Reshaping a minibinder against a tail protein

The starting design was an 80-residue minibinder that lay with its fourth strand paired against a strand of its target, the tail protein of Candidatus Desulfatibia profunda. Its two helices covered a largely hydrophobic surface next to that pairing. All structures and outcomes here came from computing and comparing predicted interfaces, and none was measured.

Target sequence: MVDYGLKIFDASGSITLDVADKISRLRYSNEVAAGVSSNTTLSDIDGLSSVEISVAIENTVAGSKCSHLFTRSGTIVTWTSQDGVTYNPADSLLFLFLYT

Starting binder: GIKIEYKLPDDDEPIEVEIEIYDDNSAEIIARKGDKEVFFRAKADNRKILLYVILKMLAIAFFFLKNKKFKEALINLMLQ

The predicted pose of the binder on its target:
Amino acid sequence: MVDYGLKIFDASGSITLDVADKISRLRYSNEVAAGVSSNTTLSDIDGLSSVEISVAIENTVAGSKCSHLFTRSGTIVTWTSQDGVTYNPADSLLFLFLYT
Amino acid sequence: GIKIEYKLPDDDEPIEVEIEIYDDNSAEIIARKGDKEVFFRAKADNRKILLYVILKMLAIAFFFLKNKKFKEALINLMLQ
Repeated sequence: MVDYGLKIFDASGSITLDVADKISRLRYSNEVAAGVSSNTTLSDIDGLSSVEISVAIENTVAGSKCSHLFTRSGTIVTWTSQDGVTYNPADSLLFLFLYT
Repeated sequence: GIKIEYKLPDDDEPIEVEIEIYDDNSAEIIARKGDKEVFFRAKADNRKILLYVILKMLAIAFFFLKNKKFKEALINLMLQ
């Protein structure tokens, strides 16, 4: 199917995103454990626009899961494990994309 | 928030989506089908990019809710 830097796999109704006027580049990815919070420095992203995405990984246990809060301040990116009465902390996949 | 319910013709379990978008251009998204759930967060520098990312992530979530290999599918789609 269409290659706009995004592949969408057909599962009975393909979904195509139009990204003709947006360019994104994956700069950072990580898998982080539930209950573990930390940070890292990405010196080369200074001044660049980005999006931070955090996805809960469902591995074994039923119930509502919440992914890490994944935030950026300047060149420092931080992931904070979340817990609450309603949601359990989850292992998370982290992605940071740069945009022009 | 936004609530969406969708039922596929050949499937007796609806897909339910809840979306919360905040003033700081962050969002929390939950998609459910039966006892399966996909939760993700996104934060972007502007609203247009945030909405675009939400649509992309929803497409991935719907694929997972129909298939059981979510982590592998997510990694493949995000790296493209």

Binder residues F39, R41 and K43 made backbone hydrogen bonds with target A56, S54 and E52, respectively. On the binder's first helix, V53 and M57 covered the patch formed by target V51 and I53. Its second helix reached target L26, V55, L93, F95 and F97, and formed a salt bridge from K71 to target E31. Every replacement was made in the binder, and each design was built on and compared with the best one so far, called the baseline.

The first design was R41L/D45Q/I49L/Q80Y. Besides pairing with the target strand, R41 had hydrogen-bonded to the backbone of target S67 and rested on target L69. D45 had contacted target S49 and S50, I49 had grazed target V51, and Q80 had no lasting partner. The design ranked far worse, and no reliable binding arrangement emerged. Leucine cannot make arginine's side-chain hydrogen bonds, a plausible cause, although any of the four replacements could have contributed.

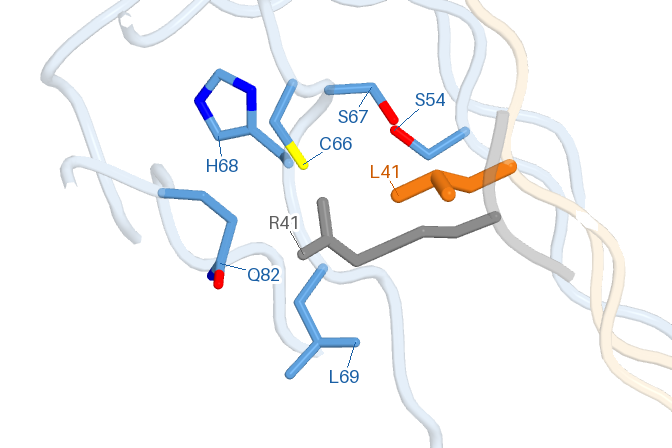
R41L is shown with the old side chain in gray, the new one in orange, and target residues including S54, S67 and L69 in blue. Here and below, any dashes link polar atoms that lie close in one sampled model; the description keeps to bonds found in a majority of the models.

In D35E/K43D/I49V, the original residues were a loop aspartate without a regular contact, the lysine paired with target E52, and the isoleucine at the edge of target V51. Predicted affinity was much lower, and the binder could not be placed with confidence. One possible explanation is that K43D put a negative charge beside the target's glutamate.

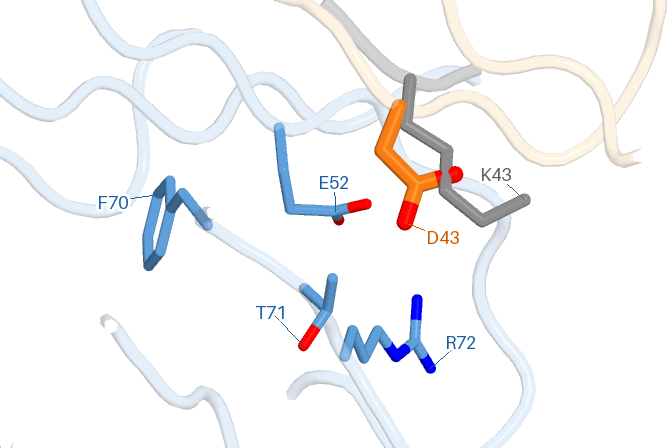
K43D is shown near target E52, F70 and R72.

R41Q changed only the arginine that had met target S54, S67 and L69. It was predicted to be strongly deleterious, leaving the complex poorly defined. Glutamine can make the same backbone bonds, so the loss probably lay in the reach, charge or hydrogen bonding of the arginine side chain.

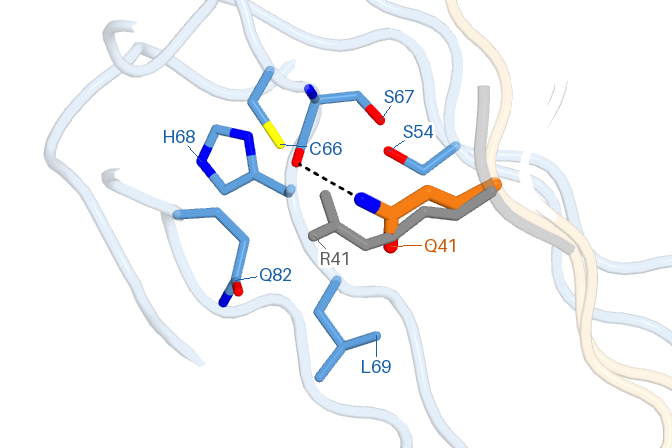
R41Q is shown with target S54, S67 and L69.

F39M/R41P/D45A/K71M altered R41 and D45 again, along with F39, which had lain against target A56 and K65 through S67, and K71, the partner of target E31 and L93. This design underperformed badly in silico and gave no trustworthy placement. Proline lacks the amide hydrogen used in strand pairing, and the arginine and the salt-bridging lysine were both gone, so several causes were likely.

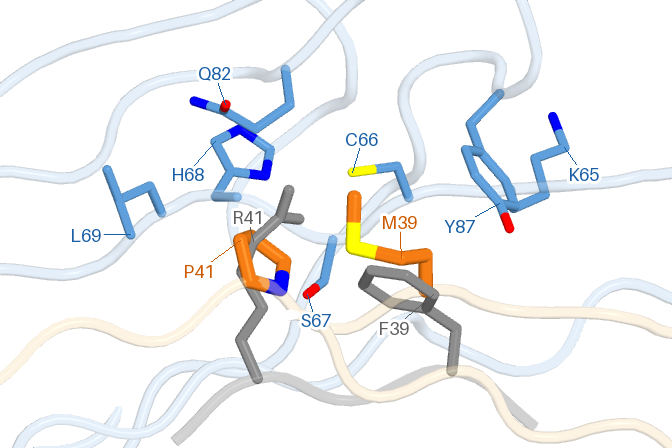
F39M and R41P are shown near target K65, C66, S67 and L69.

M78F replaced a second-helix methionine that had rested on target F95 and F97. It ranked better and became the baseline. The phenylalanine contacted target I53 and F97, while elsewhere binder R32, D35 and E37 picked up contacts with target T60 and V61, and a few packing contacts disappeared. The ring may have suited this hydrophobic patch, but the benefit could also have come from those distant adjustments.

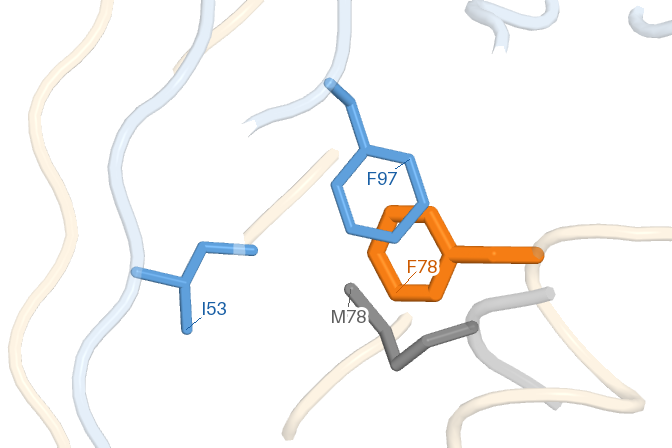
M78F is shown with target I53 and F97, the old binder superimposed on the new pose.

Next came F39Y/F40T/Y52M/F78L. F39 had touched target A56, C66 and S67, F40 target V55, Y52 target V19, and F78 target I53 and F97. The combination was predicted to be neutral and was not kept. The binder shifted, yet Y39 and T40 preserved their predecessors' contacts, while M52 met target I23 and Y99 and L78 met target F95 and F97. These positions seemed to allow some variety, unless gains and losses had cancelled.

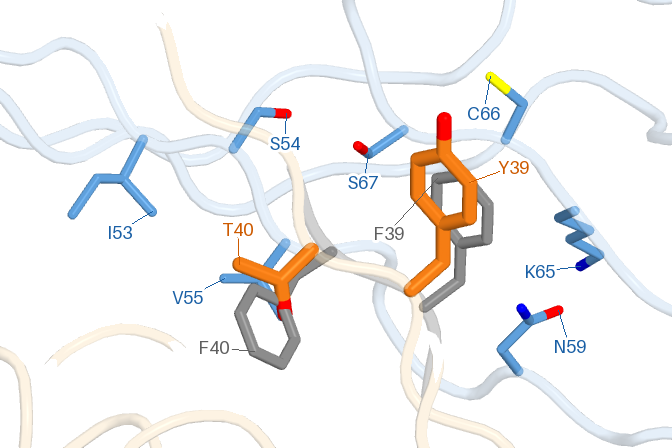
F39Y and F40T are shown with target V55, C66 and S67.

E5F/V38I/D45S/V53A involved two residues with no consistent target contact, E5 and V38. D45 had hydrogen-bonded to target S49 and the backbone of target S50, and V53 had covered target V51 and I53. The design outperformed the baseline in silico, and all four replacements were carried forward. In a shifted pose, I38 reached target V55, S45 added a backbone-to-backbone bond with target S50, and A53 retained target V51. The contacts with target V61 were lost. Longer strand pairing and new hydrophobic packing may explain the gain, but no single replacement could be credited.

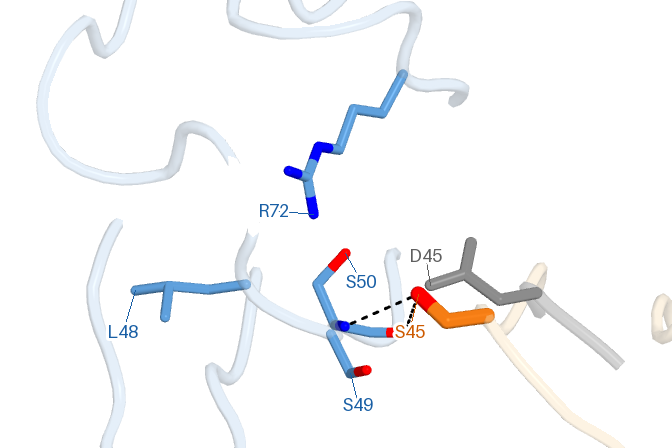
D45S is shown with target L48, S49, S50 and R72.

In L8F/A59P/L74I, only L74 had touched the target, lightly, at its V55 and L93. Predicted affinity was about the same, so the baseline stood. I74 settled on target F95, and the binder gained contacts with target N59 and V61. Proline usually strains a helix and might have offset these additions, but the contacts alone did not explain the result.

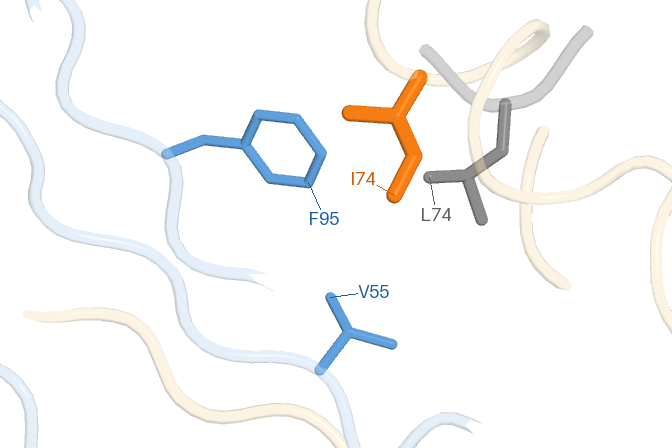
L74I is shown with target V55 and F95, the old binder superimposed on the new pose.

Y52E put an acid in place of a tyrosine that had leaned on target L17 and V19. It ranked level with the baseline and was set aside. The glutamate only brushed target Y99, while the binder moved and its K56 hydrogen-bonded to target S24. The tyrosine's packing was apparently dispensable, or was compensated by the movement.

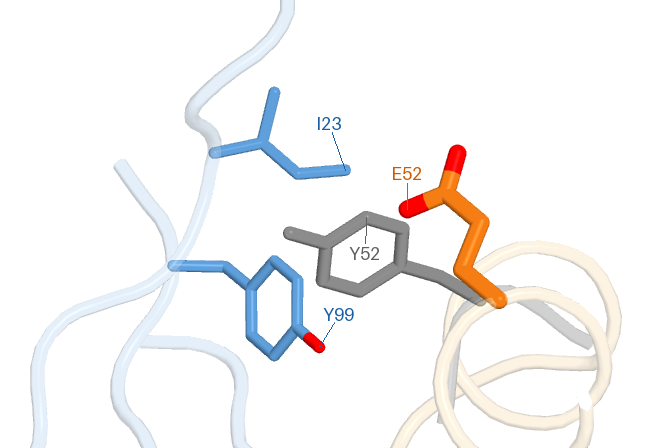
Y52E is shown with target I23 and Y99, the old binder superimposed on the new pose.

N76E changed a second-helix residue that had no stable partner on the target. It was expected neither to help nor to hurt, and was not adopted. The glutamate also found no partner, which probably explains the indifference.

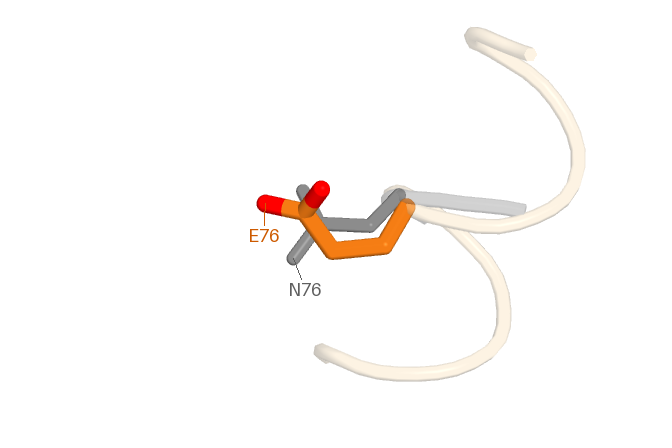
N76E is shown with no target residue near enough to draw.

K36E/E37R/L55W reversed two charges and enlarged a helix residue. K36 had skimmed target N59, E37 had bonded to the backbones of target E58 and K65, and L55 had touched target L6. The ranking hardly moved, and the baseline remained. R37 kept the backbone pairing with target E58 and added a salt bridge to it, plus a hydrogen bond to target S64, while W55 met target V19. Salt bridges near solvent often yield little because both partners must shed water, which may have applied here.

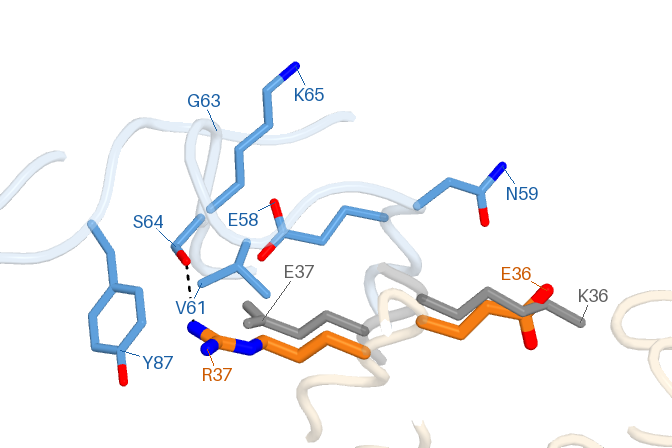
E37R and K36E are shown with target E58, N59, S64 and K65.

K36P/A44G/K48H/L79Q changed that same lysine near target N59, together with A44, which had sat on target V51, K48, on target L17 and K22, and L79, on target L26. It was expected to hurt greatly. The binder shifted, P36, H48 and Q79 made no persistent contacts, and G44 scarcely reached target S50 and V51. Proline and glycine both favor strands poorly, so a weakened pairing strand may have compounded the lost packing.

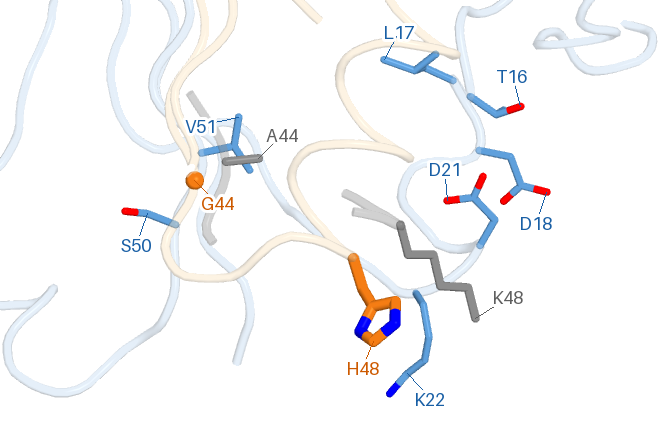
A44G and K48H are shown with target L17, K22, S50 and V51.

L51E/M57A/K71Q/L74F spanned both helices. M57 had covered target I53 and K71 had engaged target E31 and L93, whereas L51 had only grazed target L17, and L74 target V55 and L93. Predicted affinity fell sharply, with no dependable model of the complex. Removing the methionine's bulk and the lysine's charge were plausible causes, though neither was isolated.

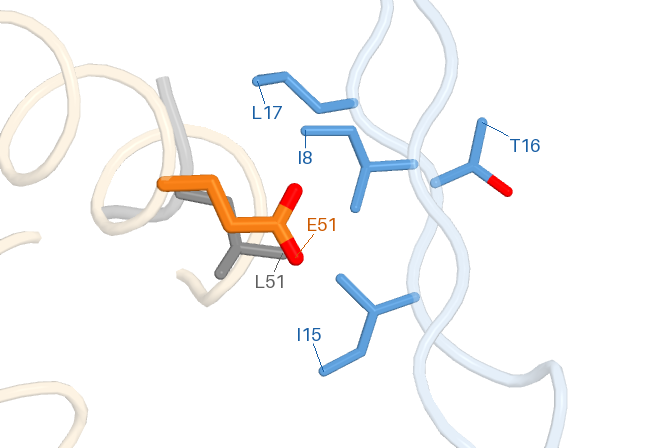
L51E is shown near target I8, I15 and L17, the variant overlaid on the earlier design's pose.

I38M/F40R/R41E/A42L rewrote the middle of the pairing strand. I38 and F40 had both rested on target V55, R41 had held target S54, S67 and L69, and A42 had lightly met target V51 through I53. The design ranked far below the baseline, and its position on the target was uncertain. Loss of R41 may have been enough, given the result for R41Q, and a charge beside target V55 could have added to the cost.

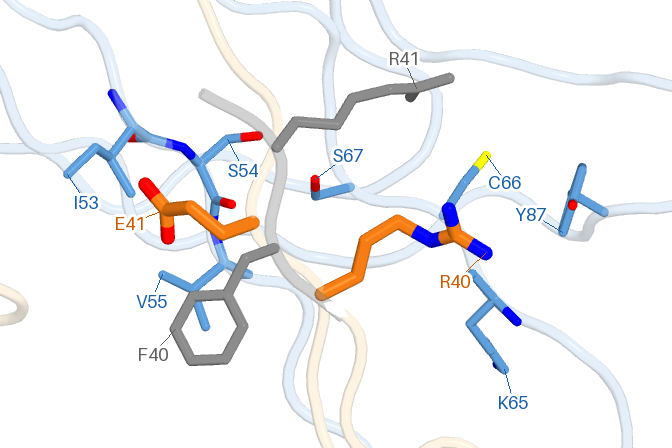
R41E and F40R are shown near target S54, V55 and S67, the variant overlaid on the earlier design's pose.

F78M restored the original methionine where phenylalanine had come to touch target I53, V55, F95 and F97. The reversal was predicted to be neutral, and F78 stayed. Methionine kept all those partners except target V55, which binder L74 now covered. The earlier advantage of phenylalanine therefore seemed to depend on the surrounding sequence and pose.

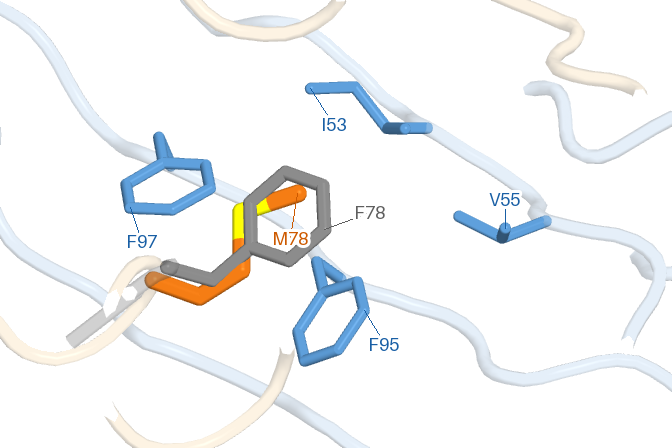
F78M is shown with target I53, V55, F95 and F97.

In I29L/F70N/L79K, neither I29 nor F70 had a sustained target contact in the baseline, while L79 had lain against target L26. Predicted affinity was higher, making this the new baseline. L29 and N70 stayed out of contact, and K79 still lay on target L26, presumably through its hydrocarbon stem. Elsewhere, binder K56 gained a salt bridge with target D21, and binder K71 and L74 packed against target E31 and V55, respectively. The benefit may thus have been indirect, and could not be assigned to one replacement.

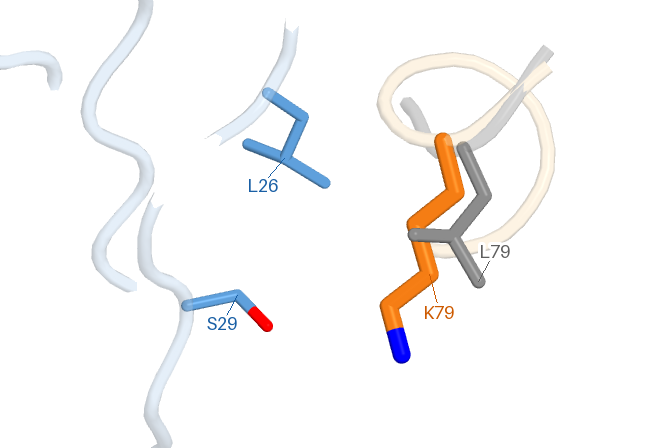
L79K is shown with target L26 and S29.

I4R/S45Q/I49K combined a position away from the interface, I4, with two at it. S45 had contacted target S49 and paired with target S50, and I49 had nestled against target V51 and Y99. The design ranked worse. Q45 hydrogen-bonded to target S49 but lost the backbone pairing, K49 kept only target Y99, and binder I38 lost its packing on target V55 and I57. A looser fit along the strand was a likely reason, despite some new contacts elsewhere.

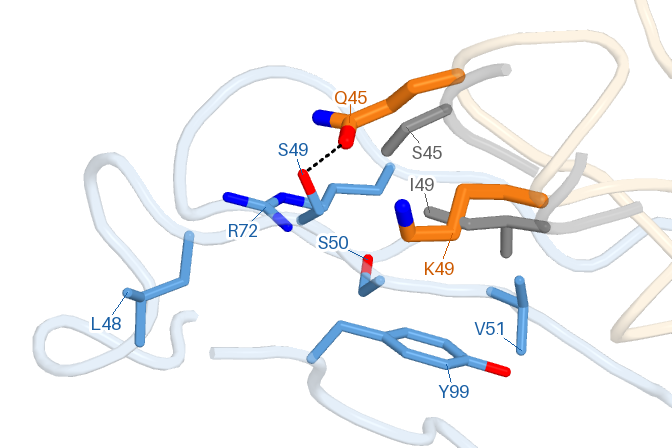
S45Q and I49K are shown with target S49, S50, V51 and Y99.

L58I exchanged a first-helix leucine, which had no regular target contact, for its isomer. It performed much like the baseline in silico and was not retained. I58 likewise stayed out of contact, and neighboring binder M57 lost its packing on target I53 without evident cost.

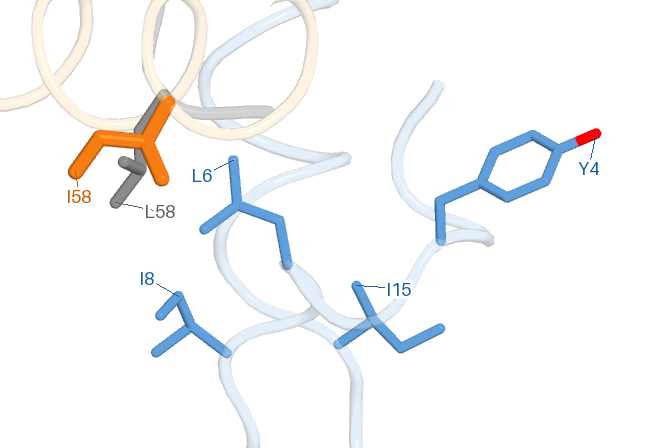
L58I is shown near target Y4, L6, I8 and I15.

The best design overall carried E5F/I29L/V38I/D45S/V53A/F70N/M78F/L79K. It ranked far better than the starting design, and its interface was predicted with confidence.

Final binder: GIKIFYKLPDDDEPIEVEIEIYDDNSAELIARKGDKEIFFRAKASNRKILLYAILKMLAIAFFFLKNKKNKEALINLFKQ

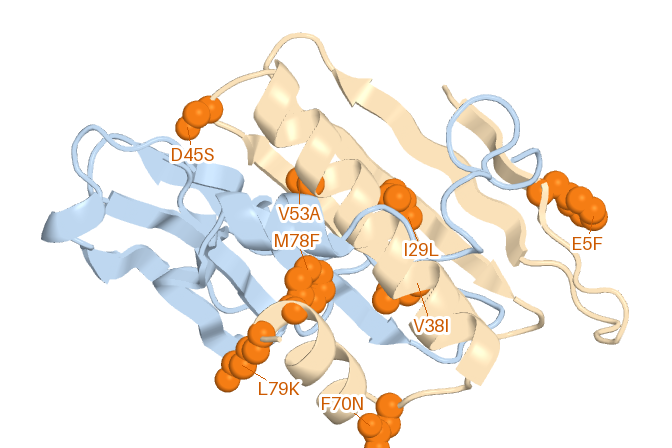
The whole final complex is shown with the target in pale blue, the binder in pale orange, and side chains that differ from the start as orange spheres.

Against this target, the predictions favored a long run of backbone pairing, from binder D35 to S45, along target T60 to S50. Arginine at binder position 41 was the clearest side-chain preference, since every design that replaced it ranked far worse. The favored strand also had an aromatic residue at 39 against target C66 and S67, isoleucine at 38 over target V55 and I57, lysine at 43 opposite target E52, and serine just beyond at 45, although these were only varied in combinations.

On the binder's helices, the predictions favored nonpolar residues at 49, 53 and 57 over target V51 and I53, and at 74, 75 and 78 over target V55, L93, F95 and F97, with phenylalanine or methionine serving at 78. Binder lysines at 56 and 71 complemented target D21 and E31, while binder positions 52, 58 and 76 tolerated the replacements tried. Mostly on the evidence of combined replacements, the predictions argued against proline or glycine in the pairing strand, acids at binder positions 41 and 43, and new charges facing target V51 or V55.